Client: The target is an AraC family transcriptional regulator from Clostridium, possibly a single domain of it.

Target sequence: MNYDSCIKKSIEYIEHNLNRKIELKDIAQRVFLSKYHFHRVFHAAVGKPVAEYIRNRRLAKAADELLSTDHKIVNIALKYQFSSQESFTKAFKRIYGIPPREFRKNGNNVTMIKSRKKVVHSLSMAA

Starting minibinder: DELDEEELEIEIDRRILEIEYIIEARIRALARRRGFSERTIERIADFVFENSDDFFDELRRALRQ

Folding the sequences together gives this model.
């Protein structure tokens, strides 16, 4: 069975809801599959489990917001559904190698801004 | 020092996925040994996974213990 349409629809749904709670059942219902059938189909097509894909997309959006706004880090973390600034910082550092505060500080340098945008774009595409 | 809730859910999700692929591989191997066509094997696997939410929900619950 060709699942390309289901995957496209699921990614669109995820992208429009990164700042809201996303449950496996909600995505699966939208593409007319049971939860764990969708779960496997998504991983086979995308190369990552759907939960990890969502977290990585949220971190990429947060990184963009860190560079383009002066919003408080705690508010960015909560906006993208992290339970606390601490959990956001751990997840962010795991992906970007440095904490969000340092990422923002270095991103205000013109040379570092170009380099960080390339890293963020590459990680977003890999998600 | 402990995994936060988001990290724990991702780890459990990864373990569930591993079990999904193990079960799929076993279904396919058994069906091939019985001489079923690849089309029939695919339909059997799809049927199993379309009817497995209660099983995987129970398994997820067990992995949290």
């Amino acid at each position: 069975m060709n699942y390309d349409s289901c995957i496209k629809k699921s990614i669109e749904y995820i992208e429009h809801n990164l700042n809201r709670k996303i449950e496996l059942k909600d995505i699966a219902q939208r593409v007319f599959l049971s939860k764990y059938h969708f779960h496997r189909v998504f991983h086979a097509a995308v190369g990552k489990p759907v939960a990890e894909y969502i977290r990585n997309r949220r971190l990429a959006k947060a990184a963009d917001e860190l560079l383009s706004t002066d919003h408080k880090i705690v508010n960015i973390a909560l906006k993208y559904q992290f339970s606390s600034q601490e959990s956001f910082t751990k997840a962010f550092k795991r992906i970007y190698g440095i904490p969000p505060r340092e990422f923002r500080k270095n991103g205000n340098n013109v040379t570092m801004i170009k380099s960080r945008k390339k890293v963020v774009h590459s990680l977003s595409m890999a998600a | 020092d402990e995994l936060d809730e988001e990290e724990l859910e991702i780890e459990i999700d990864r373990r569930i996925l591993e079990i999904e692929y193990i079960i799929e591989a076993r279904i396919r191997a058994l069906a091939r040994r019985r001489g079923f066509s690849e089309r029939t094997i695919e339909r059997i696997a799809d049927f199993v996974f379309e009817n497995s939410d209660d099983f995987f929900d129970e398994l997820r619950r067990a992995l949290r213990q």

Consultant: Every structure and outcome here comes from computer prediction, with nothing measured in a lab.

Client: Give a verdict on I16Q: tighter, looser, or same binding?

Consultant: Far looser than our first reference, the starting design, by prediction. I16, on the binder's first helix, rests against target Y36 and H39. With glutamine no reliable pose emerges, suggesting that these rings need a hydrophobic neighbour.

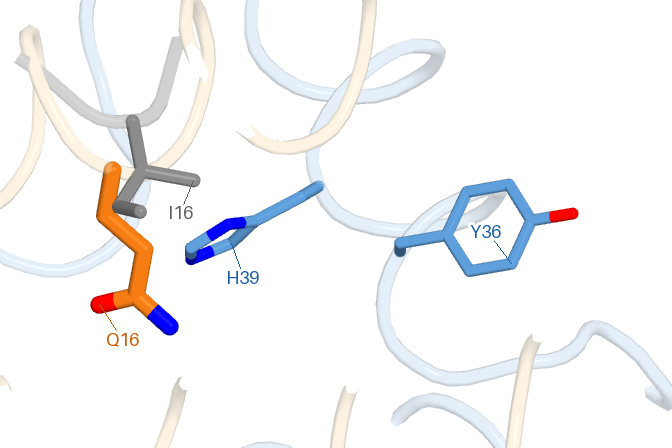
I16Q beside target Y36 and H39, with the old side chain gray, the new one orange and target residues blue. The close-ups each come from a single predicted structure, whose polar contacts are dashed; the text counts only contacts that most of the models share.

Client: If D13H+F49D went into the binder, would the complex be more or less stable?

Consultant: Much less stable, as modelled. D13 hydrogen-bonds to target H39, while F49, on the second helix, lies against target H37 and R40. The variant has no dependable placement. Losing either the carboxylate or the aromatic ring could be responsible.

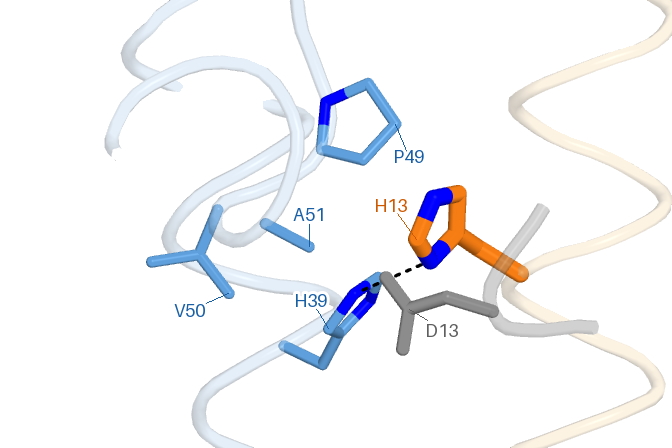
D13H with target H39, P49, V50 and A51.

Client: Assuming E50I+F56L were built, would it beat the reference at binding?

Consultant: Probably not; it is predicted to fall short. E50 hydrogen-bonds to the target's S34 backbone and H37, and F56 leans on target Y36. Isoleucine's side chain cannot make those bonds and leucine offers no ring, but the pose is too uncertain to apportion blame.

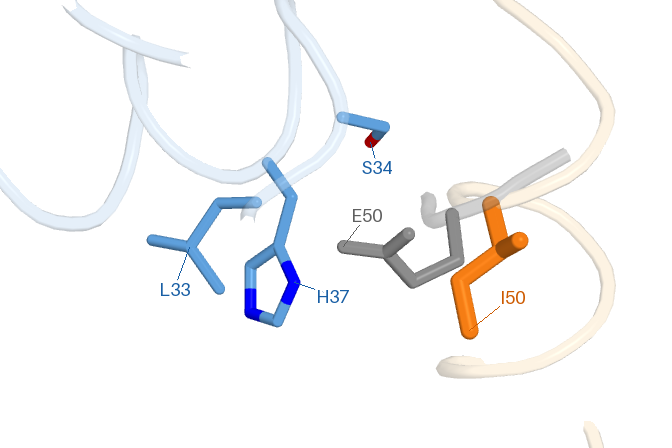
E50I with target L33, S34 and H37.

Client: Tell me whether E7L+E20R affects binding.

Consultant: It seems to: predicted binding weakens sharply. E7 forms salt bridges with target R55 and R94, and E20 sits by target H39 and R40. No clear pose survives. Removing two acids and adding a positive charge plausibly suits this arginine-rich surface poorly.

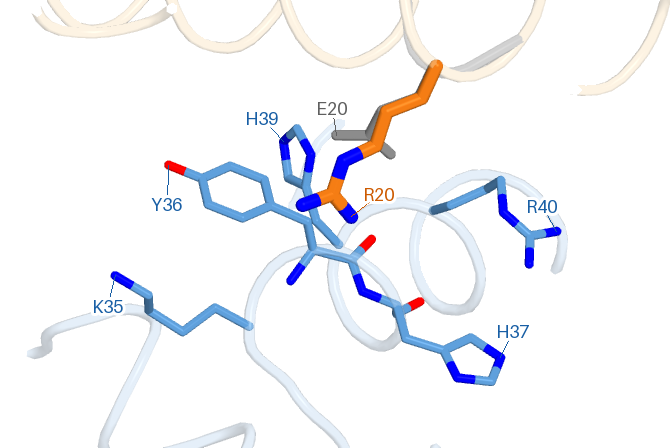
E20R, laid onto the earlier pose, with target K35, Y36, H37, H39 and R40.

Client: Could I16R cost the binder some of its grip?

Consultant: Yes, the modelled grip loosens greatly, leaving no trustworthy arrangement. Arginine, like glutamine, puts a polar group where isoleucine meets target Y36 and H39. Both results point to a need for nonpolar contact here.

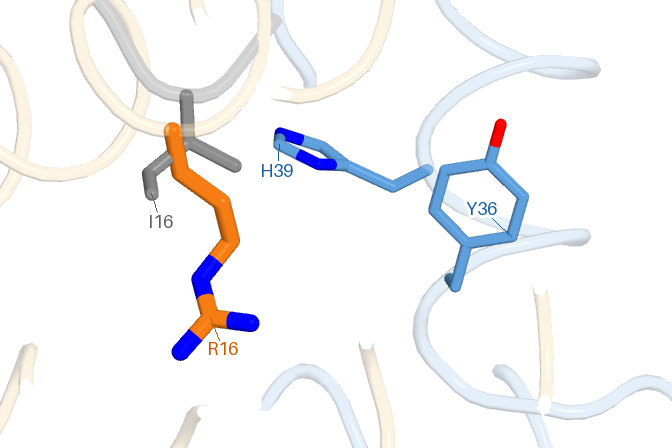
I16R with target Y36 and H39.

Client: Characterise the binding outcome of I10V+E42V.

Consultant: Essentially unchanged predicted binding, so the reference stays. Valine, one carbon shorter, keeps I10's contacts with target A51, E52 and R55. E42 only grazes target M1, so there is little to lose. Elsewhere, binder D46 gains a salt bridge to target R40 while E20 and Y21 lose packing against it.

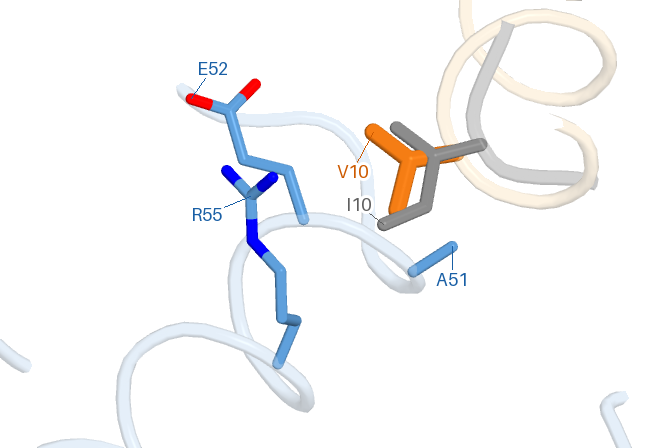
I10V with target A51, E52 and R55.

Client: What about F56Q: tighter, looser, or the same?

Consultant: Far looser in the prediction. The F56 ring lies against target Y36, and with glutamine the binder finds no settled position. That tyrosine appears to want hydrophobic cover from both helices.

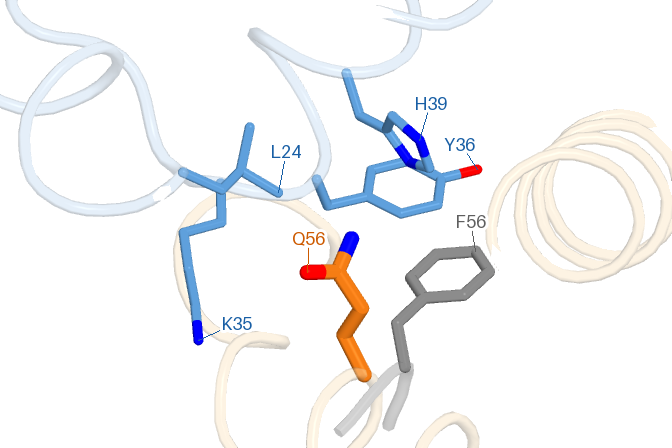
F56Q with target L24, K35, Y36 and H39.

Client: With R14Y+E50Q, would the complex be more or less stable?

Consultant: Much more stable, as computed, and this becomes the reference. R14 has no lasting target contact, whereas Y14 meets target P49 and hydrogen-bonds to E52. Q50 keeps glutamate's bonds to the target's S34 backbone and H37, adding one to the S34 side chain and contact with L33. A ring against proline and a versatile amide both make chemical sense, though their contributions can't be separated.

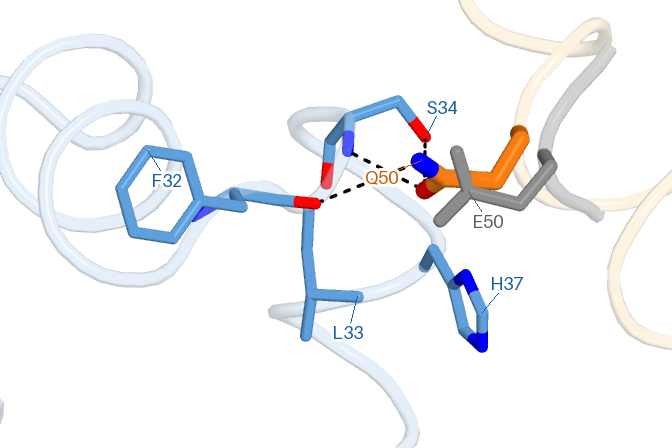
E50Q with target F32, L33, S34 and H37.

Client: Would E2Q+D53T, if built, beat the new reference?

Consultant: Probably not; it is expected to fall far short, with no convincing pose. E2, in a binder loop, merely brushes target K90. D53 hydrogen-bonds to the backbone of target K35 and Y36, as aspartate often does at a helix's start. Losing that fit is the likelier cause, though it isn't tested alone.

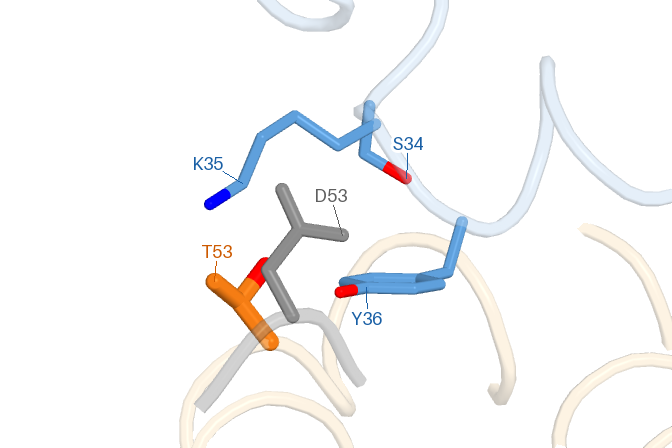
D53T, laid onto the earlier pose, with target S34, K35 and Y36.

Client: Does E6K+E7N affect binding?

Consultant: It seems to: modelled binding weakens greatly, and the placement becomes unreliable. E6 only skims target R55 and F82, but E7 pairs with R55 and R94. Asparagine cannot form those salt bridges, and a nearby lysine may add repulsion.

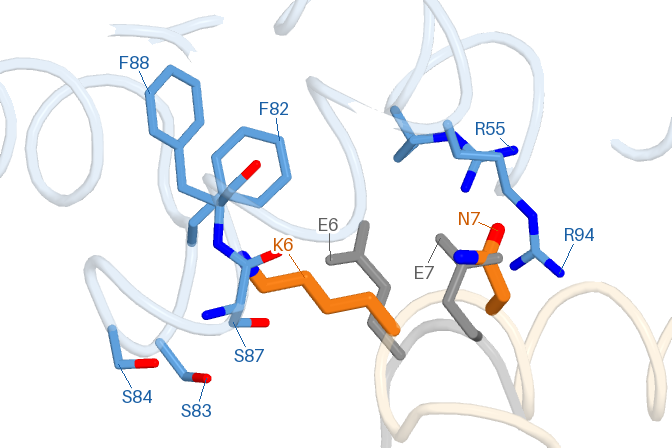
E6K+E7N, laid onto the earlier pose, with target R55, F82, S87 and R94.

Client: Could E7Y+E20K cost some grip?

Consultant: Yes, the predicted grip loosens drastically, without a credible pose. Tyrosine removes the charge that pairs with target R55 and R94, while lysine brings a positive charge toward target R40. Either could hurt, since E7 never changes alone.

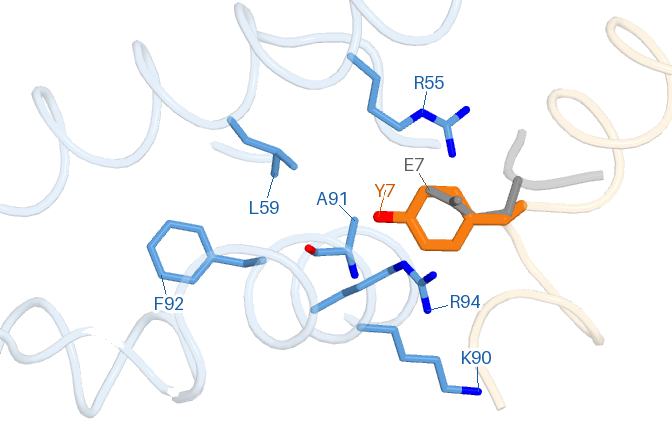
E7Y with target R55, K90 and R94 among its neighbours.

Client: How would you characterise I22V?

Consultant: Practically unchanged binding in the model. Neither isoleucine nor valine at this first-helix position keeps contact with the target, so trimming a carbon apparently matters little. It isn't carried forward.

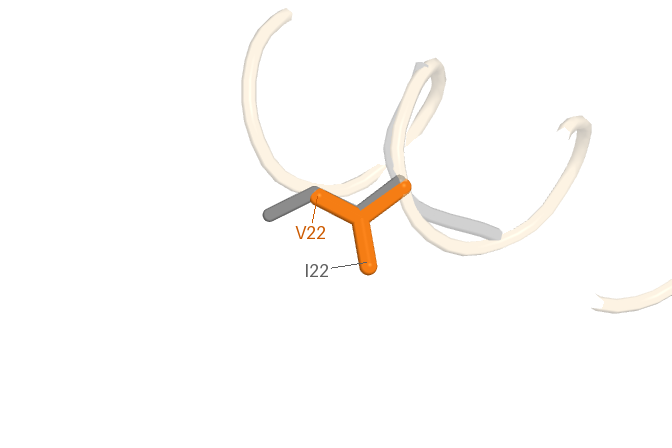
I22V, with no target residue close enough to be drawn.

Client: Your verdict on E20S+R60Y: tighter, looser, or the same?

Consultant: About the same, by prediction, so the reference stands. Serine trades E20's hydrogen bond with target H39 for one with R40. Y60 loses arginine's bond to target Y36 and scarcely reaches it. Neither original side chain looks essential, although opposing effects could cancel.

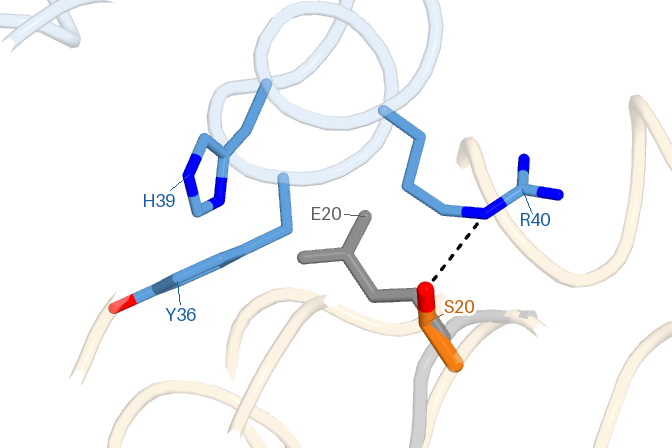
E20S with target Y36, H39 and R40.

Client: If F49D+D57V went in, would the complex be more or less stable?

Consultant: Far less stable, the model suggests, with no well-defined pose. Aspartate removes the ring lying against target H37 and R40, and valine removes D57's salt bridge to target K35 and hydrogen bond to Y36. Both variants containing F49D fare badly, which casts suspicion on it without isolating it.

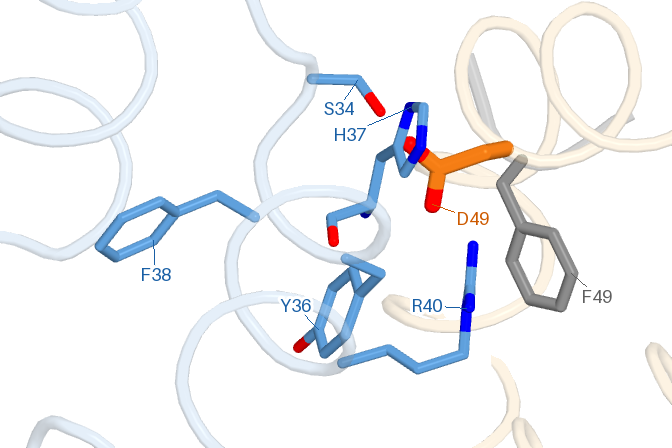
F49D, laid onto the earlier pose, with target S34, Y36, H37, F38 and R40.

Client: Assuming Y21W+Q50M were built, would it beat the reference?

Consultant: Probably not; the prediction puts it far behind. Y21 hydrogen-bonds to target H43 and the backbone of R40 and A44, while the bulkier tryptophan hardly reaches H43. Methionine still touches target H37 but loses Q50's bonds to it and S34. Stripping polar contacts from both helices may explain the drop.

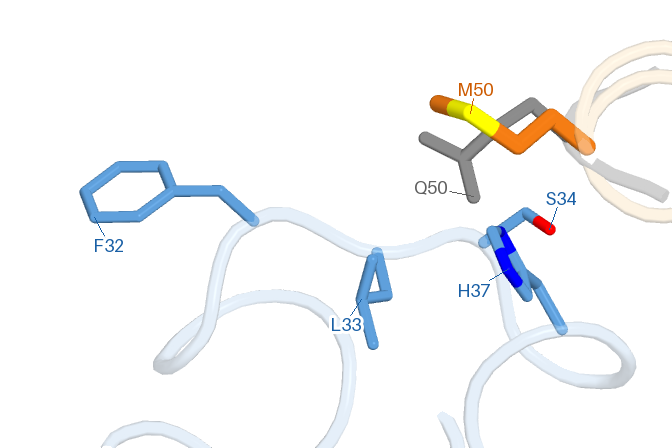
Q50M with target F32, L33, S34 and H37.

Client: Tell me whether E20Q affects binding.

Consultant: It seems to: predicted binding improves, making this the reference. Glutamine keeps the hydrogen bond to target H39 and the contact with R40, and adds a bond to the Y36 backbone. Its amide can donate a hydrogen bond, which a carboxylate cannot, and that probably accounts for the gain.

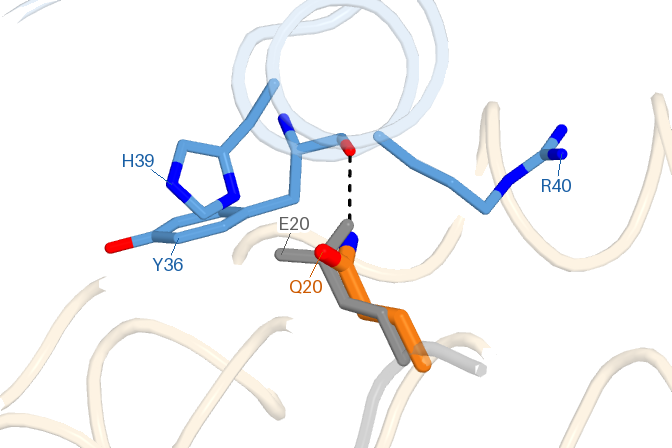
E20Q with target Y36, H39 and R40.

Client: Could E6D+D53E cost some of that grip?

Consultant: Yes, the computed grip loosens considerably. D6 gives up E6's contact with target R55 and just grazes S87. E53 gains a salt bridge to target K35 but loses the Y36 backbone bond and contact with S34. Binder Q20 and Q50 also shed hydrogen bonds. Side-chain length seems to matter even when charge is preserved.

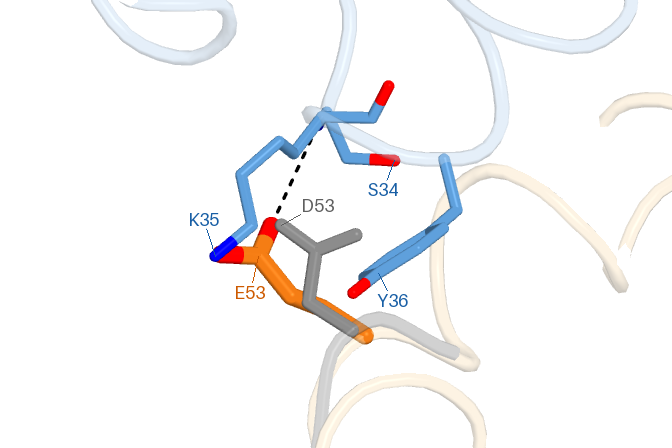
D53E with target S34, K35 and Y36.

Client: Characterise the outcome of L17H+E24D.

Consultant: Severely impaired binding, as predicted. L17 touches target H39, H43 and P49, while histidine retains only H39. D24 keeps the salt bridge to target R40, so lost hydrophobic contact at 17 is the more visible suspect. Binder E7 also loses its bridge to target R55, hinting at a wider shift.

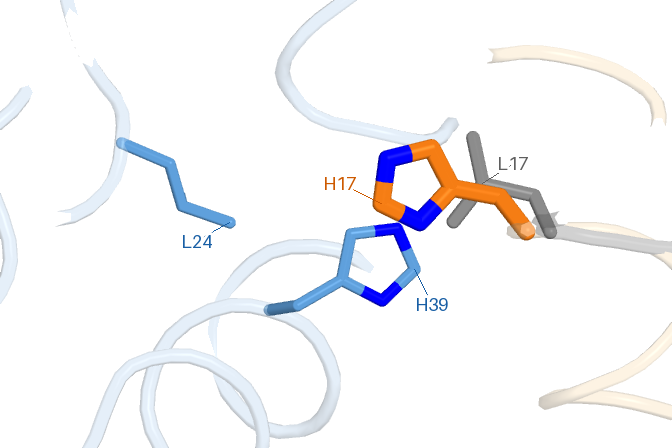
L17H, with the old binder laid onto the new pose, near target L24 and H39.

Client: And L17Y+I27V: tighter, looser, or the same?

Consultant: Tighter by prediction, and both substitutions are kept. Y17 exchanges leucine's contacts with target H39 and P49 for R40 and A44, retaining H43. Binder Y14 now reaches H43 too, while Y21 loses it. Position 27 has no persistent target contact with either residue, so the likely contributor is tyrosine, whose ring is larger and more hydrophobic than histidine's.

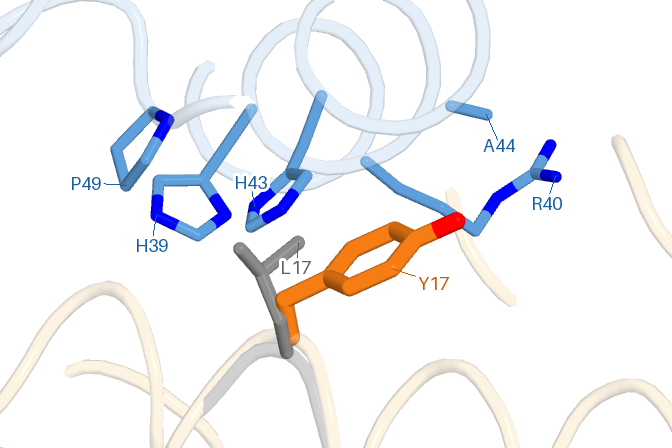
L17Y with target H39, R40, H43, A44 and P49.

Client: Which design is best overall?

Consultant: That last variant, which carries R14Y+L17Y+E20Q+I27V+E50Q. It is predicted to bind far better than the start, with a confidently modelled interface.

Final sequence: DELDEEELEIEIDYRIYEIQYIIEARVRALARRRGFSERTIERIADFVFQNSDDFFDELRRALRQ

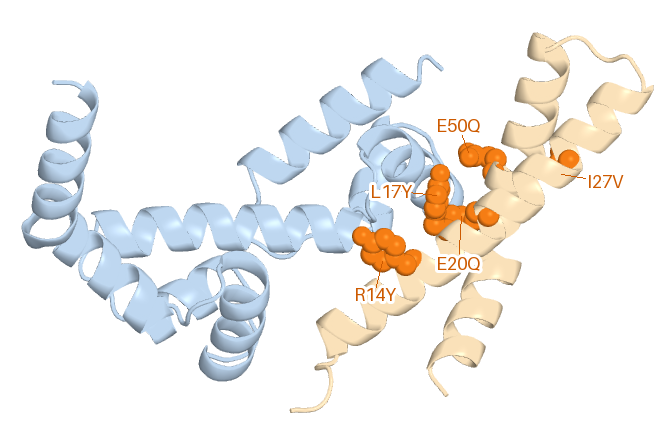
The final complex, with the target pale blue, the binder pale orange and side chains that differ from the start as orange spheres.

Client: So what does this target want from a binder?

Consultant: The predictions favor hydrophobic cover for target Y36 from binder I16 and F56, where single substitutions give the clearest evidence. They also favor F49 against target H37 and R40, tyrosines at 14 and 17 along the target's H43 and P49 patch, and isoleucine or valine at 10.

For polar contacts, they favor glutamines at 20 and 50, bonding to the target's S34 to H39 stretch, and a short aspartate at 53 for the K35 and Y36 backbone. Binder acids face the target's positive charges: E7 at R55 and R94, E24 and D46 at R40, and D57 at K35. Positions 22 and 42 look tolerant.

The predictions argue against polar residues at 16 or 56. Less certainly, since these substitutions come in pairs, they also argue against removing E7's charge, placing a positive charge at 20, histidine at 17, aspartate at 49, a nonpolar residue at 50, or reshaping D53.